Scientist: The target is an antibiotic biosynthesis monooxygenase from Thermodesulfobacteriota, and the binder is an antibody Fv.
Target sequence: MILNEGGIMIVLTATMKAKEGSGNDLENIIKGTAPKFLKDPGCMDYKVHRRMDNADLFFFYEKYEDHDALAYHAATPHFKEMFAAMKPLLDGKAEILMYKEI
Starting binder, HC then LC: VH: QVQLQESGPGLVAPSQSLSITCTVSGFSDKYIVDNWVRQPPGKGLEWLGMISFDGDTAYNSALKSRLSISKDNSKSQVFLKMNSLHTDDTARYYCARLTRGGILYWGQGTTVTVSS VL: DIVLTQSPASLSASVGETVTITCRASGNIRNRLAWYQQKQGKSPQLLVYYASNLEDGVPSRFSGSGSGTQYSLKINSLQPDDFGSYYCQHYRRYPRTFGGGTKLEIK

Predicted complex (target, then binder):
Amino acid sequence: MILNEGGIMIVLTATMKAKEGSGNDLENIIKGTAPKFLKDPGCMDYKVHRRMDNADLFFFYEKYEDHDALAYHAATPHFKEMFAAMKPLLDGKAEILMYKEI
Amino acid sequence: QVQLQESGPGLVAPSQSLSITCTVSGFSDKYIVDNWVRQPPGKGLEWLGMISFDGDTAYNSALKSRLSISKDNSKSQVFLKMNSLHTDDTARYYCARLTRGGILYWGQGTTVTVSS
Amino acid sequence: DIVLTQSPASLSASVGETVTITCRASGNIRNRLAWYQQKQGKSPQLLVYYASNLEDGVPSRFSGSGSGTQYSLKINSLQPDDFGSYYCQHYRRYPRTFGGGTKLEIK
Repeated sequence: MILNEGGIMIVLTATMKAKEGSGNDLENIIKGTAPKFLKDPGCMDYKVHRRMDNADLFFFYEKYEDHDALAYHAATPHFKEMFAAMKPLLDGKAEILMYKEI
Repeated sequence: QVQLQESGPGLVAPSQSLSITCTVSGFSDKYIVDNWVRQPPGKGLEWLGMISFDGDTAYNSALKSRLSISKDNSKSQVFLKMNSLHTDDTARYYCARLTRGGILYWGQGTTVTVSS
Repeated sequence: DIVLTQSPASLSASVGETVTITCRASGNIRNRLAWYQQKQGKSPQLLVYYASNLEDGVPSRFSGSGSGTQYSLKINSLQPDDFGSYYCQHYRRYPRTFGGGTKLEIK
């Protein structure tokens, strides 16, 4: 797509599964870091959820003003530190999906 | 440590096309935006365009009809093509990667001279 | 297109002086402004992003400020290493544009 003016808002969703019994540890890491993401320039929304029927499953809803805002977020030290801390607690890879807001 | 290196033709005749390849190496984030910027001798920086990780492009308004930016993710390469060259297109051409709300990683640039 | 008007175009100052370079946008850019330093013969280097955030490794004598359409880069206690050209750039919308640059010569 050729962008003419104004960026296209980007929604990112992530689904993560904690290793059995690690859901509370994973939540603690997220709570310690997620407030910093809302201060990242161009981060419009950042919400994390635990699944009601399986407390080891997490769902992230993230919204970024444009491609530059998403690139900024992914390159921050606090994002990289949180991801490194979460990785040993995850059962498999996170599923990350990206959407252009219409 | 992301490294970018431009490879271009050096000397090109007016009315011909310019093709420059940017080869990117080092650890790479998934959600990247690569930019092309040029600088005529003794003059300022001019943004030419960008390509995002998902293939979206945007271009300098004055040059838009002559520019095309593309990439080959399997080779970690980004391409700039500019048609219908003028002598005013003589410049150092940079590829650069945005990683922190600004353009942090710049190639060394490659000089293109447009002359008959 | 958003036009950035950068001033002054050139500036001479002595080591130890404080200088301010301004960047005026033709429309509100909501702090989506970066500052770059370019030394002679080198690629640009990022100094400031989002108007006021200093890039890691940049000396604290550099600072960015402003909002809306008016932005500034301030350099306290100029050092010989600060010689070069400075550019502002916005990323509020496409196309991105640079200011015209400021050449800083140290007396």
Everything here, structures and outcomes alike, is computed from how a model rates the interface; nothing is measured.

Scientist: Numbering each chain sequentially, start with HC S52A. Ser52 sits in CDR-H2, where it hydrogen-bonds to the target's His67 and rests against it. Is this mutant predicted to bind the target more strongly?

Colleague: Yes, it is predicted to bind more strongly, by a plain margin. Ala52 gives up the hydrogen bond but still lies against His67. Perhaps a small nonpolar side chain suits this contact better than a polar one. S52A goes into the parent sequence.

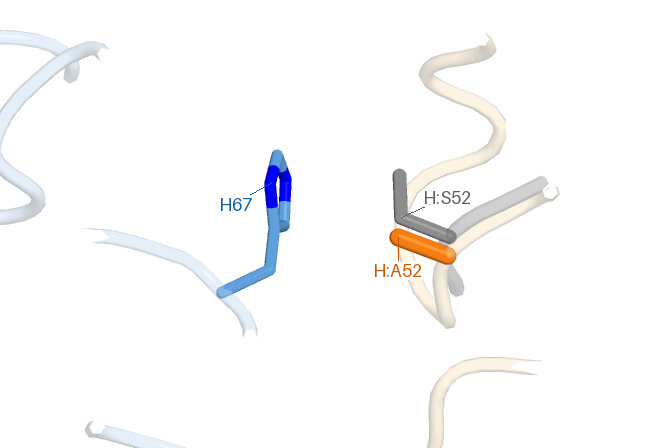
Close-up of HC S52A beside target His67, with the old side chain in gray, the new one in orange and the target's residues in blue. Here and below, any dashes link polar atoms that lie close in one sampled model; the text goes by what most predictions agree on, which may be fewer bonds.

Scientist: Now a double mutant, HC T57V / LC Y94V. In CDR-H2, the backbone of HC Thr57 hydrogen-bonds to the backbones of target Met1 and Leu3. In CDR-L3, LC Tyr94 packs against Leu3. Up, down or flat: how does predicted binding move?

Colleague: Down, and by a lot, in the prediction. The model can't place either new valine reliably, so there are no new contacts to read. Losing the large aromatic ring at LC 94 may matter, but with two swaps made together, neither can be blamed. The parent sequence keeps Thr57 and Tyr94.

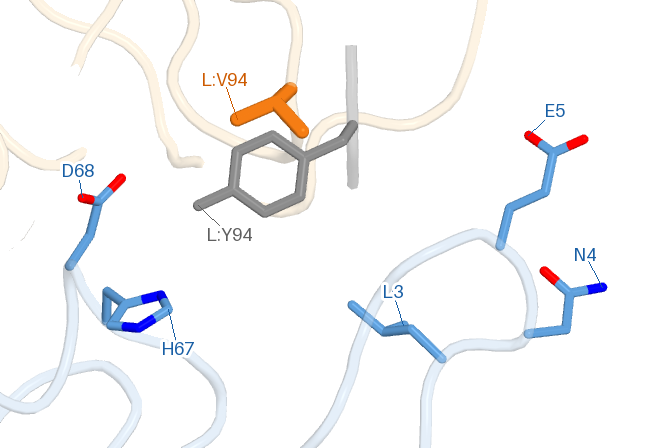
Close-up of LC Y94V, with target Leu3, Asn4, Glu5, His67 and Asp68.

Scientist: Then take LC 94 alone, with Y94Q. The tyrosine is still the one packing on target Leu3. Does this swap improve the predicted affinity?

Colleague: No, predicted affinity drops sharply. Gln94 makes only a marginal contact with target Gly6. Nearby, LC Tyr91 now packs on Asp68 and LC Arg92 pairs with Glu65, but HC Asp56 loses its hydrogen bond to the Met1 backbone and its packing on Met1 and Leu3. My inference is that a polar, non-aromatic side chain is a poor replacement for tyrosine against leucine. Tyr94 stays.

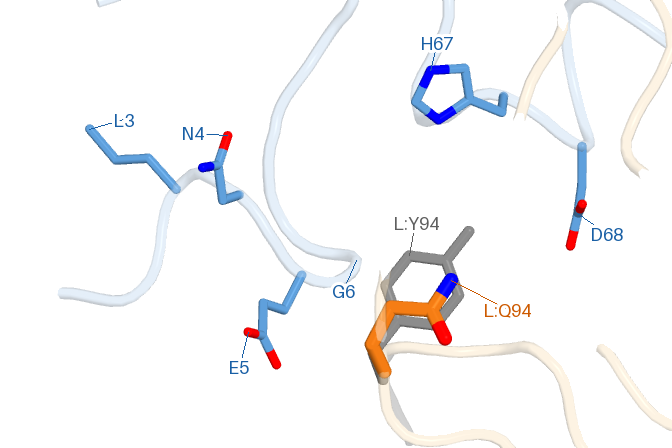
Close-up of LC Y94Q, with target Leu3, Asn4, Glu5, Gly6, His67 and Asp68.

Scientist: Imagine a binder that differs from the parent sequence only by HC T99L / LC R32F. HC Thr99, in CDR-H3, just grazes target Ala75. LC Arg32, in CDR-L1, forms a salt bridge with Glu65. How would its affinity compare?

Colleague: Lower than the parent's, by a plain margin, as predicted. Yet both new side chains find contacts: Leu99 packs on Ala75, and Phe32 on Pro41, Gly42 and Glu65. LC Arg30 and Arg92 also pair with Glu65, and LC Arg93 packs on Gly6. Phenylalanine can't replace arginine's positive charge beside an acidic residue, which may be the cost, though the two swaps can't be separated here. Neither is kept.

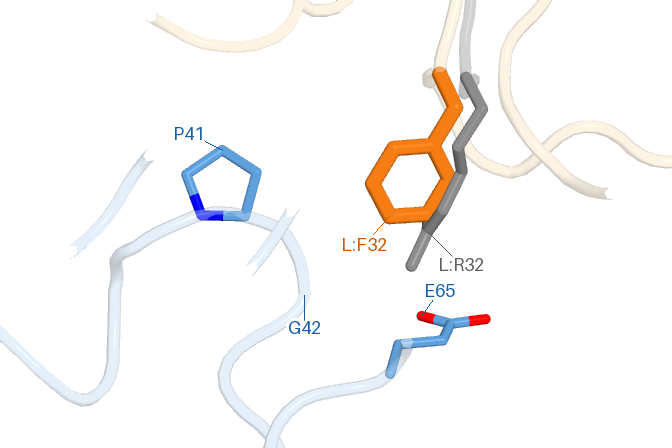
Close-up of LC R32F, with target Pro41, Gly42 and Glu65.

Scientist: What about HC T99A by itself? The threonine has only that slight touch on target Ala75. Where does the mutant stand relative to the parent sequence?

Colleague: Level with it, by prediction. Ala99 has no lasting contact with the target. The likely reason is that there was little to lose in the first place. The parent sequence keeps Thr99.

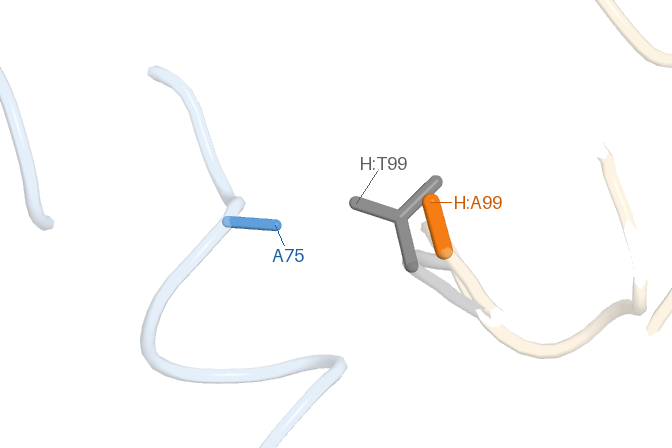
Close-up of HC T99A, with target Ala75.

Scientist: Next is HC Y31D, in CDR-H1. Tyr31 packs against target Leu70, Ala74 and Met98. Is the mutant a gain or a loss for binding?

Colleague: Seemingly a loss, and a large one in the prediction. The model finds no trustworthy position for Asp31. A small, negatively charged side chain is a poor match for a nonpolar patch that a large aromatic ring was covering, so that is the probable reason. Tyr31 stays.

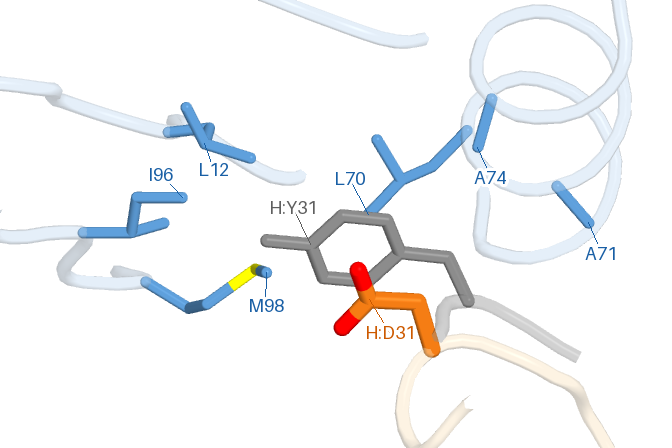
Close-up of HC Y31D, with target Leu12, Leu70, Ala71, Ala74, Ile96 and Met98.

Scientist: In the same loop, HC Asp29 makes a salt bridge with target Lys80. Is the D29E mutant predicted to bind more strongly?

Colleague: No, it is predicted to be comparable. Glu29 makes the same salt bridge with Lys80, and LC Arg93 picks up packing on Gly6. Both side chains carry a negative charge, which probably explains why so little changes. The parent sequence keeps Asp29.

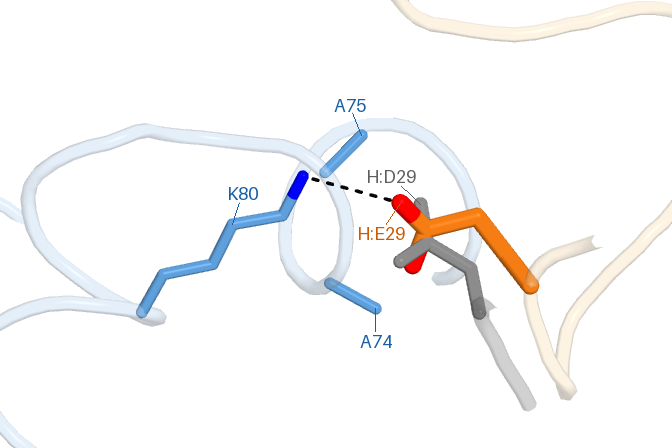
Close-up of HC D29E, with target Ala74, Ala75 and Lys80.

Scientist: Back to CDR-L3, with LC R96V. Arg96 forms salt bridges with target Asp66 and Asp68. Up, down or flat?

Colleague: Down, by a large predicted margin. Val96 can't be placed with confidence. Valine has no charge to offer two acidic residues, and that is the likely problem. Arg96 stays.

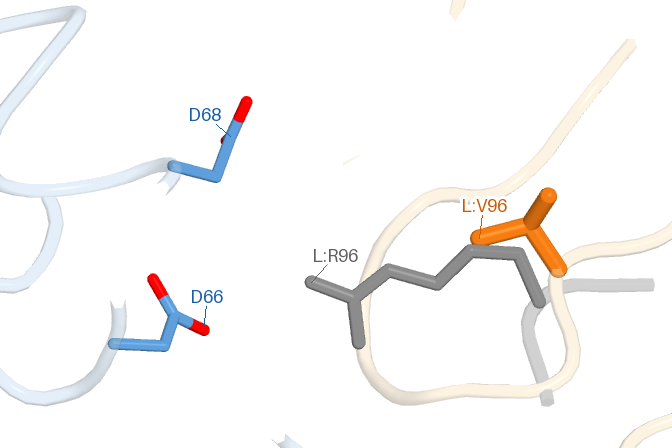
Close-up of LC R96V, with target Asp66 and Asp68.

Scientist: HC A58I puts a larger side chain in CDR-H2, where Ala58 packs on target Leu3. Does that improve the predicted affinity?

Colleague: No, predicted affinity falls a long way. Again the model settles on no dependable placement for the new residue. Isoleucine is as nonpolar as alanine but bulkier, so I'd suspect its size. Ala58 stays.

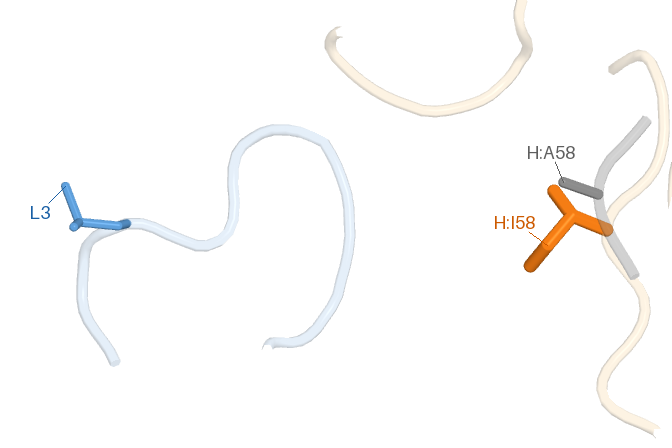
Close-up of HC A58I, with target Leu3.

Scientist: Imagine a version that differs from the parent sequence only by HC V33I / T57V. Val33, in CDR-H1, packs on target His67. Thr57, in CDR-H2, still has its backbone hydrogen bonds to Met1 and Leu3. How would its affinity compare?

Colleague: Higher than the parent's, by a plain margin, as predicted. Ile33 packs on both His67 and Asp68. Val57 keeps the backbone hydrogen bonds and adds packing on Ile2. On the light chain, Arg30 now pairs with Glu65 and Arg32 with Asp66, and Tyr91 packs on Asp68, while Arg96 keeps Asp68 but loses Asp66. HC Leu98 also loses its packing on Asp68. The extra nonpolar surface probably helps, but the swaps came together, so the credit is shared. Both enter the parent sequence.

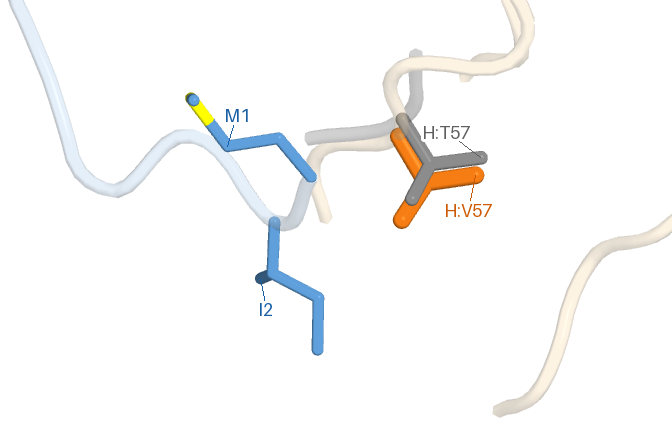
Close-up of HC T57V, with target Met1 and Ile2.

Scientist: HC 33 again, this time as I33E. Ile33 packs on target His67 and Asp68. Where does this mutant stand?

Colleague: Far behind the parent sequence, by prediction. Glu33 gets no reliable placement. It would bring a negative charge close to Asp68, also negative, and repulsion is a reasonable guess. Ile33 stays.

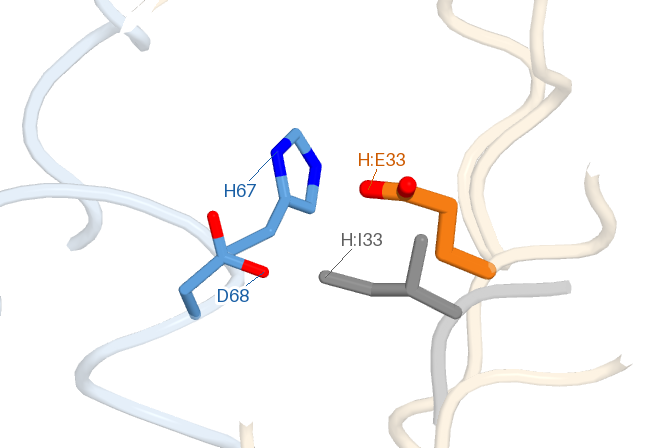
Close-up of HC I33E, with target His67 and Asp68.

Scientist: And LC R96F? In the current parent sequence, Arg96 has its salt bridge with target Asp68. Gain or loss?

Colleague: Seemingly a heavy loss, in the prediction. Phe96 makes no steady contact with the target. LC Tyr94 gains a hydrogen bond to His67, but HC Asp54 loses its packing there. As with R96V, the missing positive charge is the likeliest cause, and an aromatic ring doesn't make up for it. Arg96 stays.

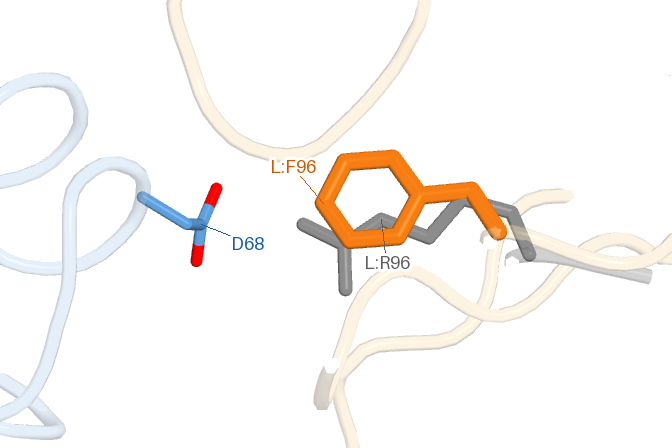
Close-up of LC R96F, with target Asp68.

Scientist: HC 58 once more, with A58W. Ala58 still packs on target Leu3. Is the mutant predicted to bind more strongly?

Colleague: No, it is predicted to bind much more weakly. Trp58 packs on His67 instead of Leu3. LC Tyr94 gains packing on Gly6, but HC Asp56 loses its hydrogen bond to the Met1 backbone and its packing on Met1 and Leu3. With A58I also falling, excess size looks like the common fault. Ala58 stays.

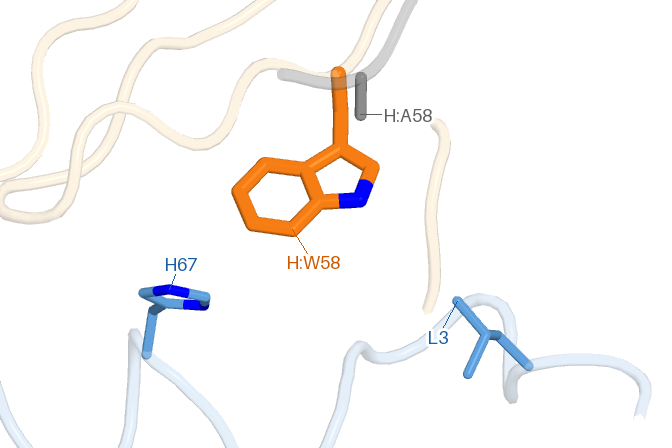
Close-up of HC A58W, with target Leu3 and His67.

Scientist: Now HC D56A, in CDR-H2. Asp56 is busy: its side chain hydrogen-bonds to the target's Met1 backbone and to His67, forms a salt bridge with Lys100, and packs on Met1, Leu3 and His67. Up, down or flat?

Colleague: Up, by a plain margin, as predicted. Ala56 keeps only the packing on Leu3. Elsewhere, HC Asp54 loses its salt bridge with Lys100, HC Ala58 its packing on Leu3, and LC Tyr91 its packing on Asp68. The contacts alone don't explain a gain. One possibility is that a small nonpolar residue sits more easily beside Leu3 than a charged one. D56A joins the parent sequence.

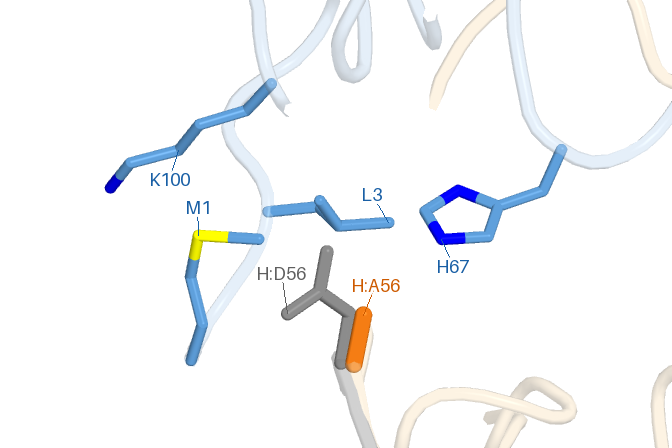
Close-up of HC D56A, with target Met1, Leu3, His67 and Lys100.

Scientist: LC Y94R, then. Tyr94 now packs on target Leu3, Glu5 and Gly7, and its backbone hydrogen-bonds to the backbone of Glu5. Does the swap improve the predicted affinity?

Colleague: No, predicted affinity drops steeply. Arg94 turns to His67, packing on it and hydrogen-bonding to it. HC Ala56 loses its packing on Leu3, and HC Val57 loses its packing on Ile2 and its backbone hydrogen bond with Leu3. A charged side chain probably can't replace an aromatic one against leucine. Tyr94 stays.

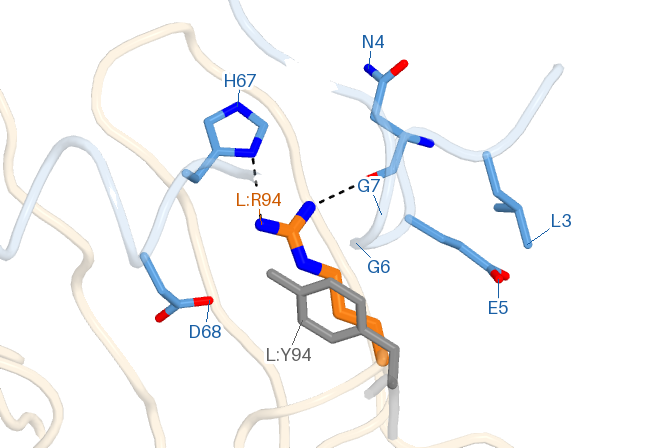
Close-up of LC Y94R, with target Leu3, Asn4, Glu5, Gly6, Gly7, His67 and Asp68.

Scientist: So which design comes out best overall?

Colleague: The parent sequence as it now stands, carrying HC V33I, S52A, D56A and T57V, with the light chain unchanged. It is predicted to bind far better than the starting binder, and the model is confident of its interface.
Best design, HC then LC: VH: QVQLQESGPGLVAPSQSLSITCTVSGFSDKYIIDNWVRQPPGKGLEWLGMIAFDGAVAYNSALKSRLSISKDNSKSQVFLKMNSLHTDDTARYYCARLTRGGILYWGQGTTVTVSS VL: DIVLTQSPASLSASVGETVTITCRASGNIRNRLAWYQQKQGKSPQLLVYYASNLEDGVPSRFSGSGSGTQYSLKINSLQPDDFGSYYCQHYRRYPRTFGGGTKLEIK

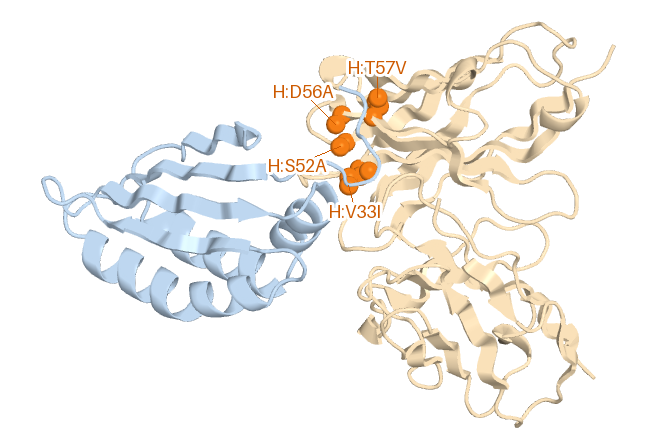
The whole final complex, with the target in pale blue, the binder in pale orange, and the side chains that differ from the start as orange spheres.

Scientist: What does this target want from a binder?

Colleague: The predictions favor a nonpolar heavy-chain surface and a positively charged light chain. At HC 31, they favor a large aromatic residue over Leu12, Leu70, Ala74 and Met98; aspartate there fares badly. At HC 33, a branched nonpolar residue suits His67 and Asp68, and glutamate doesn't. Isoleucine's own advantage over valine is unproven, because it arrived with T57V.

In CDR-H2, small is the theme. Alanine does better than serine at 52 and aspartate at 56, and at 58 both isoleucine and tryptophan are too much. Valine at 57 is acceptable alongside Ile33, with its backbone still bonded to Met1 and Leu3, but it was never tried alone.

On the light chain, keep arginine at 96 for Asp68, since neither valine nor phenylalanine replaces it. Arg30, Arg32 and Arg92 also face the acidic Glu65, and Arg32 reaches Asp66 too. The only evidence on losing one of them is R32F, which was paired with T99L. Keep tyrosine at LC 94, against Leu3, Glu5 and Gly7: glutamine and arginine each fail alone, and valine fails in a pair.

Two positions are more forgiving. HC 29 accepts either acid opposite Lys80, and HC 99 can shrink to alanine at no predicted cost. What to avoid, then, is negative charge at HC 31 or 33, bulk at HC 58, and any loss of the arginine at LC 96 or the tyrosine at LC 94.